# Fitting a minibinder to an OsmC-like protein from Cutibacterium

A surface that mixes hydrocarbon with charge poses a double problem: a binder must cover the nonpolar side chains without stranding charged groups away from water or a partner. This site on an OsmC-like protein from Cutibacterium was such a surface, with helices and loops presenting leucine, valine and isoleucine among arginine, lysine and aspartate. All structures and binding outcomes here were computed, and none were measured.

Target sequence: MSSTERKISLTRTSKGEYTATNDRGGTLNLSANGTLDFTPVEALLAAVGACSSVDVDAVTSRHTEPDSFKVTVRADKITTPNAASKLDNLELHYTIDVSTDDERETEKLNTLVARAAQISRDRDCTVSRTVEDPTQVTFFVNGAELD

Starting binder sequence: NYVLRMIDEAERLVDEDPEAAADELAELVTEAYMEDDGISEDEARLYWIFLDFYLAMDRMRAEGDSEADVRAEVERFKEELREARRATRRRLAQ

Structure prediction before any mutation:
Amino acid sequence: MSSTERKISLTRTSKGEYTATNDRGGTLNLSANGTLDFTPVEALLAAVGACSSVDVDAVTSRHTEPDSFKVTVRADKITTPNAASKLDNLELHYTIDVSTDDERETEKLNTLVARAAQISRDRDCTVSRTVEDPTQVTFFVNGAELD
Amino acid sequence: NYVLRMIDEAERLVDEDPEAAADELAELVTEAYMEDDGISEDEARLYWIFLDFYLAMDRMRAEGDSEADVRAEVERFKEELREARRATRRRLAQ
Repeated sequence: MSSTERKISLTRTSKGEYTATNDRGGTLNLSANGTLDFTPVEALLAAVGACSSVDVDAVTSRHTEPDSFKVTVRADKITTPNAASKLDNLELHYTIDVSTDDERETEKLNTLVARAAQISRDRDCTVSRTVEDPTQVTFFVNGAELD
Repeated sequence: NYVLRMIDEAERLVDEDPEAAADELAELVTEAYMEDDGISEDEARLYWIFLDFYLAMDRMRAEGDSEADVRAEVERFKEELREARRATRRRLAQ
């Protein structure tokens, strides 16, 4: 078994406003205040969509540059008694336009794209797999683990 | 048998250069899907293995490659190839 760390830092800039940074100097702004910045839930959906898109794009781009490549990521927000709400029923809806002059070629390319999406879902998309087979989440406050 | 020859070639390529092998095998799969109207069950299984390897290598490249991660993926790929070889030989023996 192999294990390597993935880590980001998140800093509060004001109430409900946060900047995530990585160790390469990149940043991502998140907001809980109804601004144009993504909410935490929206960032999760974007991460799922982007993670899988990398795999599908890798296959598609070997053959052609698509005319358009769009993914709609949607989920239900559900609330249960005695629990905070959560997401359920995540769906990724790929719309990839790679039209050619040959309908048979287009159909074969669509088959290849669908195969890539299947592999991404089942094996290679780290984020999707983490959502489907969740891992432990442990909180530490000022160095002390919460039970 | 074509599938068995492709497996032998894939093993040779990956031993030489896993990254180059992943790219070459992905190209082969892409061409096969675009050119061939009748891909056999054994070929389809092998192409899935090749594409899976390519996607895994591509992801490791994008997320920060380590030699340990690459070695683990190469071993997983080789195990998949061994299983595919066994399945193909059983079919041919029938």

The 94-residue binder met the target mainly through its second and third helices. Each design was made from the running best and compared with it.

## 1. D36R

The binder's loop residue D36 only grazed target K108. Its substitution by arginine was predicted to be beneficial, and this design became the running best. R36 formed a backbone hydrogen bond to K108. The loop may have settled more favorably, although this contact does not explain a preference for arginine's side chain.

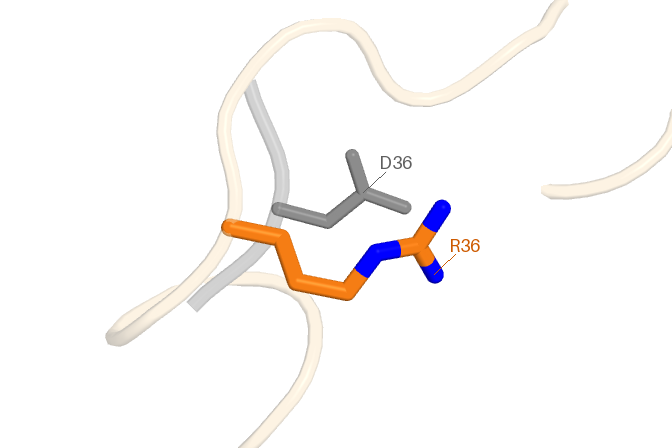
D36R, with the old side chain gray and the new one orange; target residues, blue in these close-ups, are too distant to appear here. Each close-up shows one of several predicted models, with close polar atoms joined by dashes; only those that persist from model to model count as bonds in the text.

## 2. E80D

In the binder's fourth helix, E80 formed a salt bridge with target R123. Shortening it to aspartate was predicted to be neutral, and the running best stood. D80 kept the bridge, suggesting that either acid could reach the flexible arginine.

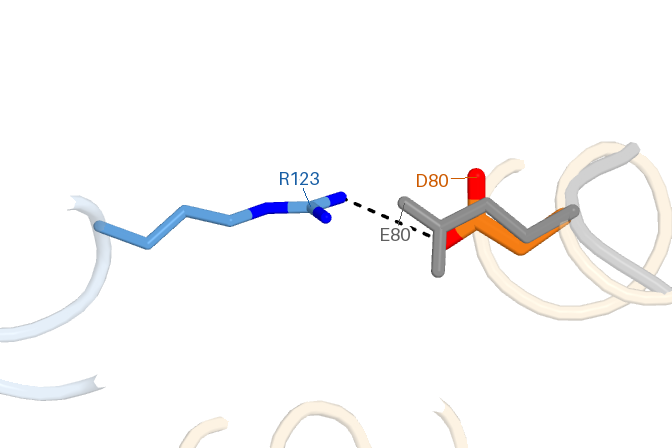
E80D beside target R123.

## 3. E27Y

Binder E27, in the second helix, paired its charge with target R62. With tyrosine there, predicted affinity decreased, and the substitution was dropped. Y27 made only glancing contact with R62, and the ring apparently offered too little to replace the salt bridge.

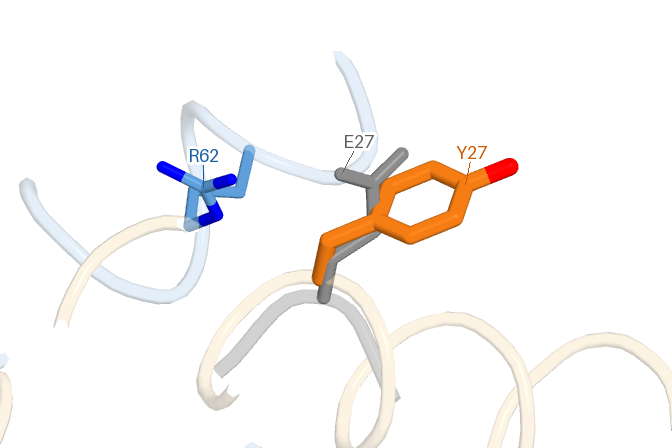
E27Y beside target R62.

## 4. L51F

L51, in the binder's third helix, rested against target I119. The phenylalanine variant was expected to be a weaker binder and was set aside. F51 lay against target V59, L112 and R115 instead. Binder W48 moved from target I119 to T111 and L112, while binder Y33 lost those two residues and gained a backbone hydrogen bond to target K108. The larger ring seems to have forced its neighbors into a poorer arrangement.

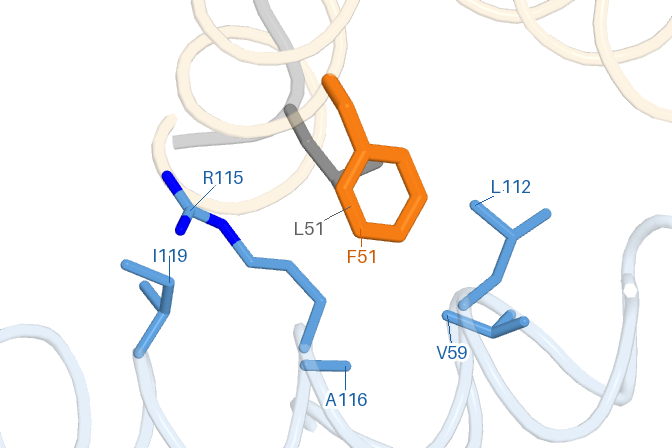
L51F with target V59, L112, R115, A116 and I119.

## 5. A26V+D37P

Binder A26, in the second helix, nestled against target R62, and the loop residue D37 formed a salt bridge with target K108. The paired substitution was predicted to be strongly deleterious and was discarded. No reliable bound arrangement emerged. Valine adds branching in a helix, while proline removes a charge and restricts the backbone, but their effects could not be separated.

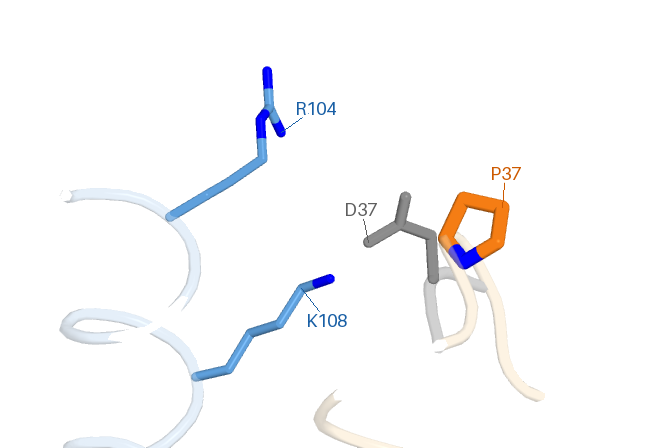
D37P with target R104 and K108.

## 6. A26T

This design changed only A26, the binder's methyl contact with target R62. The predicted effect was negative, so alanine stayed. T26 scarcely met R62, binder T30 lost target H63, and binder L55 lost target V59. A branched side chain probably disturbed the close approach that alanine allowed.

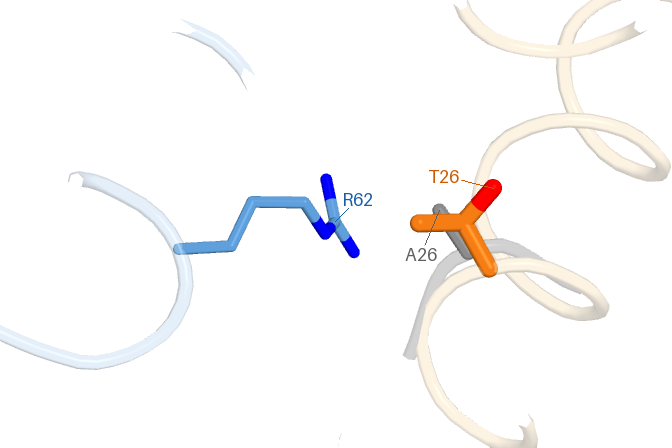
A26T beside target R62.

## 7. A26Y

The same binder alanine, lying against target R62, was replaced by tyrosine. Predicted affinity fell, and the running best was retained. Y26 touched target R62 and H63 and hydrogen-bonded to the latter. However, binder M34 lost H63, and binder L55 exchanged target V59 for A116. Every larger residue tried at position 26 appeared in a less favorable design, suggesting that space there was limited.

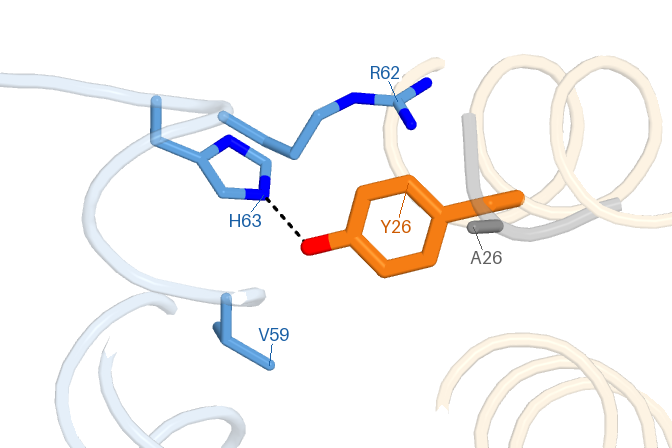
A26Y with target V59, R62 and H63.

## 8. R36E+D65Y

Binder R36 made its backbone hydrogen bond to target K108, while D65, in another binder loop, paired with target R6. Together the substitutions were predicted to be deleterious, and neither was kept. The binder could not be placed with confidence. Reversing one loop's charge or removing the other's salt bridge could have been responsible.

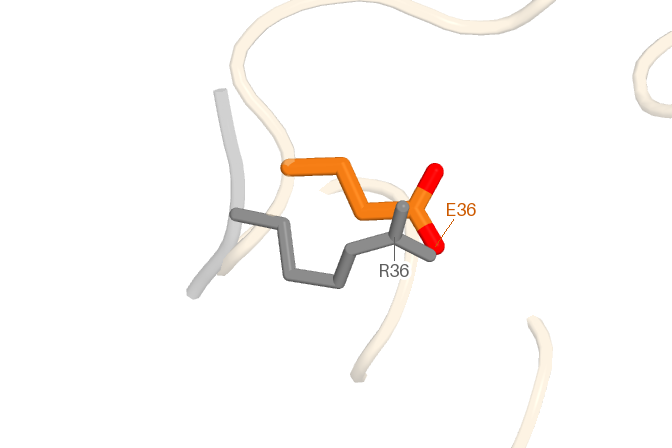
R36E, with no target residue near enough to be drawn.

## 9. D69A

D69, in the binder's fourth helix, hydrogen-bonded to target S2. Alanine left predicted affinity essentially unchanged and was not adopted. A69 merely brushed S2. A bond so near the target's terminus probably contributed little, since water can satisfy exposed polar groups about as well.

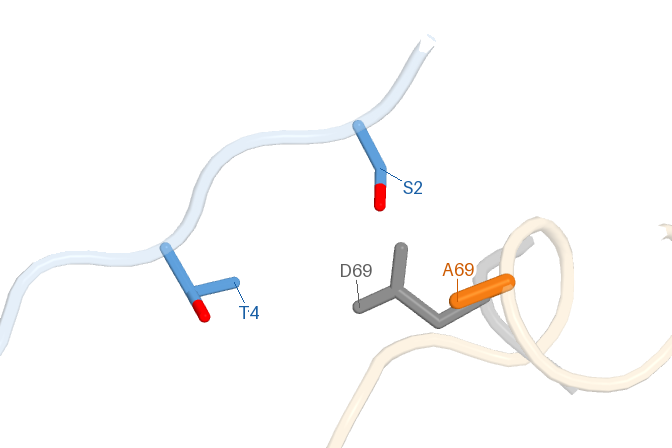
D69A with target S2 and T4.

## 10. M34L

M34, in the binder's second helix, lay among target H63, K108, L109 and L112. Leucine was expected to give a weaker binder, so methionine remained. The variant yielded no dependable model of the complex. Both residues are hydrophobic, but methionine's flexible, unbranched chain may have fitted a space that leucine's fork could not.

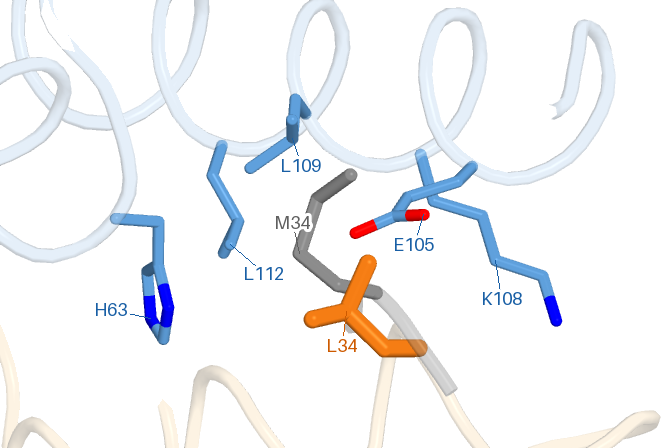
M34L with target H63, E105, K108, L109 and L112.

## 11. R59E

From the binder's third helix, R59 formed a salt bridge with target D55, hydrogen-bonded to the backbones of target C51 and D124, and leaned against D124. Charge reversal had a negative predicted effect and was not carried forward. The binding geometry became uncertain. Glutamate cannot donate hydrogen bonds to backbone carbonyls, and it would likely be repelled by the two aspartates.

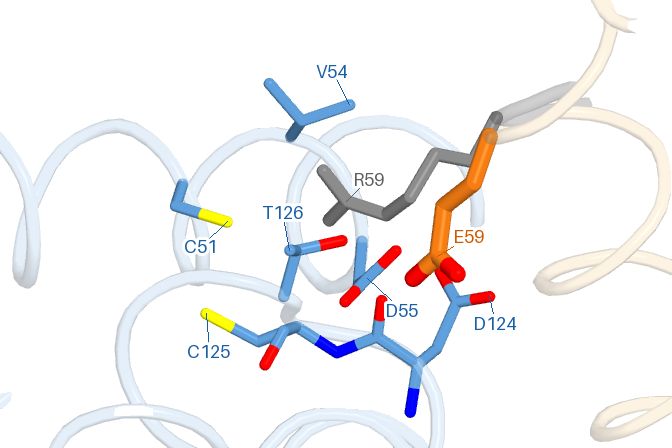
R59E laid onto the earlier design's pose, with target C51, V54, D55, D124, C125 and T126.

## 12. D37E

The binder's loop residue D37 was paired with target K108. Lengthening it to glutamate was predicted to be neutral, leaving the running best in place. E37 bridged to both target R104 and K108. The added partner brought no evident gain, perhaps because exposed ion pairs barely repay the cost of ordering their side chains.

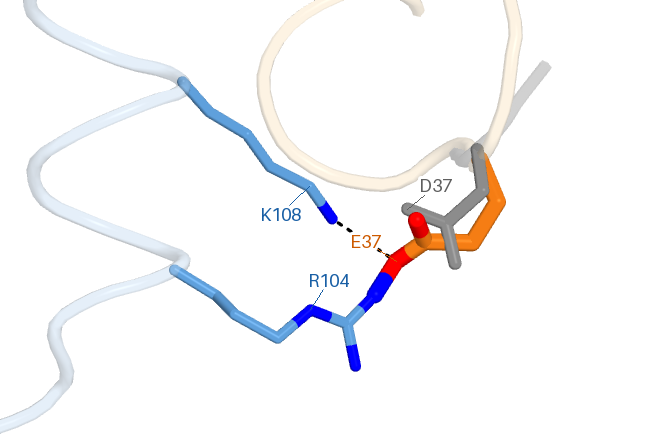
D37E with target R104 and K108.

## 13. T30V+D58N

Binder T30, in the second helix, touched target H63, while D58, in the third, skimmed target A58. Predicted affinity increased, and the double substitution became the running best. V30 contacted target R62, H63 and L112, whereas N58 stayed in slight contact with target V54 and A58. Exchanging a hydroxyl for a methyl plausibly suited the nonpolar patch, and removing a charge near target D55 may also have helped. Neither substitution was tested alone.

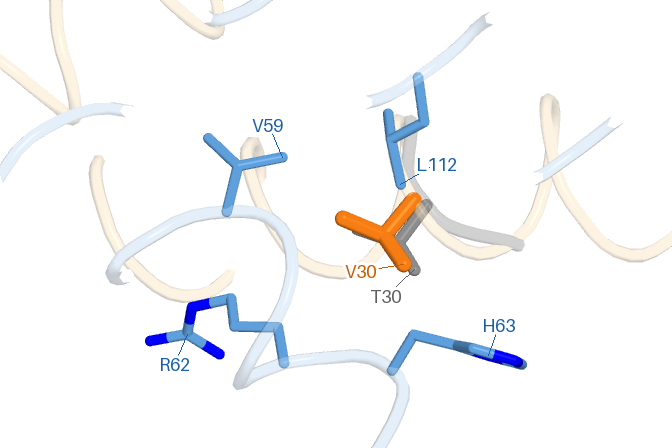
T30V with target V59, R62, H63 and L112.

## 14. E27D

Binder E27 still held its salt bridge to target R62. With aspartate, the design was expected to bind about as well, and glutamate was retained. D27 preserved the bridge and lay against R62, while binder L51 gained contact with target V59. Alongside the tyrosine result, this suggested that charge mattered more than length here.

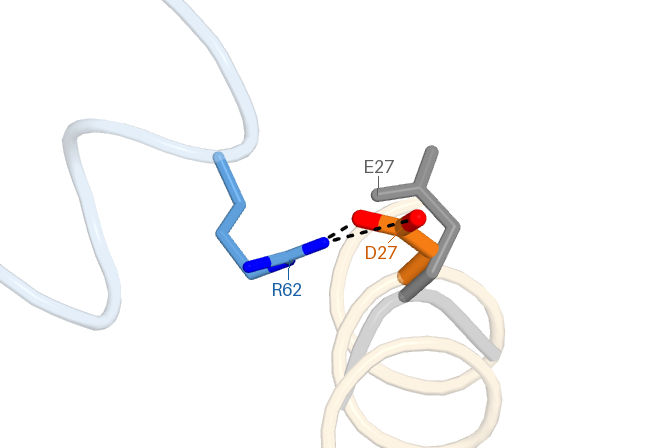
E27D beside target R62.

## 15. D52A

D52, in the binder's third helix, touched target I119 and R123 and formed a salt bridge with the arginine. Trimming it to alanine was predicted to be beneficial, giving a new running best. A52 kept contact with R123, and binder A56 gained a backbone hydrogen bond to target D124. The carboxylate may have cost more than its bridge returned: it lay against a hydrophobic isoleucine and, in the starting model, near the like-charged D124. Alanine also favors a helix.

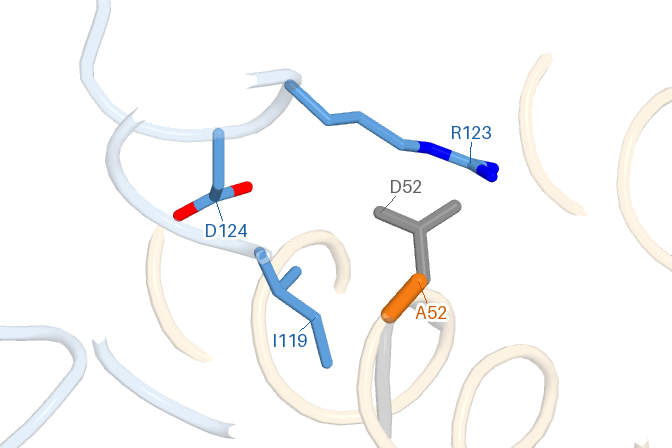
D52A with target I119, R123 and D124.

## 16. R59Q+E63G

Binder R59 now bridged to target D55 and D124 while hydrogen-bonding to the backbones of target C51 and D124. Binder E63, also in the third helix, paired with target R6. The predicted effect of replacing both was negative, and the running best stood. Q59 hydrogen-bonded to both aspartates and still touched D124, but lacked the charge and the bond to C51; G63 had no persistent partner. Losing arginine fits the R59E result, although the lost R6 bridge and glycine's poor helix propensity could also account for the decline.

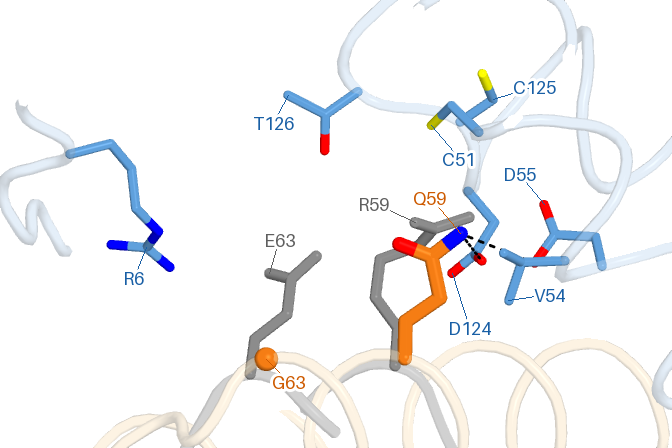
R59Q+E63G with target R6, C51, V54, D55, D124, C125 and T126.

## What the target asks of a binder

The best design overall carried T30V+D36R+D52A+D58N. It had a confidently modelled interface and was predicted to be a far stronger binder than the start.

Final binder sequence: NYVLRMIDEAERLVDEDPEAAADELAELVVEAYMERDGISEDEARLYWIFLAFYLAMNRMRAEGDSEADVRAEVERFKEELREARRATRRRLAQ

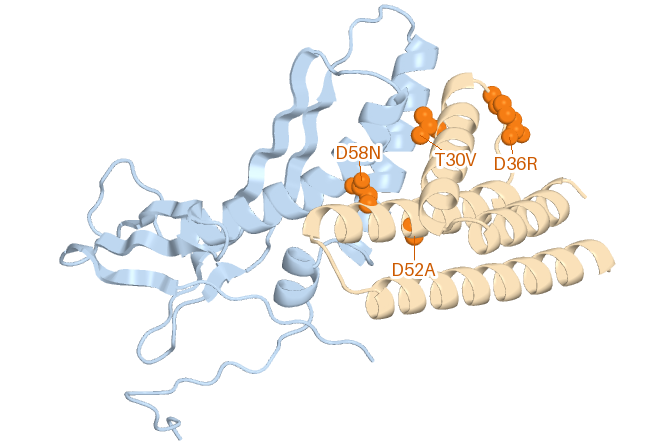
The final complex, with the target pale blue, the binder pale orange and the side chains that differ from the start as orange spheres.

The predictions favor a closely fitted nonpolar center: alanine at binder position 26 against target R62, methionine at 34 among target H63, L109 and L112, and leucine at 51 against target I119. Valine at 30 was favored jointly with asparagine at 58. Binder Y33, W48, Y54 and L55 completed the modelled contact surface but were never varied.

Around that center, the predictions favor arginine at binder position 59, facing target D55 and D124, and an acid at 27, facing target R62. They prefer alanine to aspartate at 52 and arginine to aspartate at 36. Either acid served at 37 and 80, and the hydrogen bond from 69 appeared dispensable.

They disfavor added bulk at binder positions 26 and 51, leucine at 34, tyrosine at 27 and negative charge at 59. Extra contacts did not reliably raise predicted affinity, particularly when they displaced neighbors that already fitted.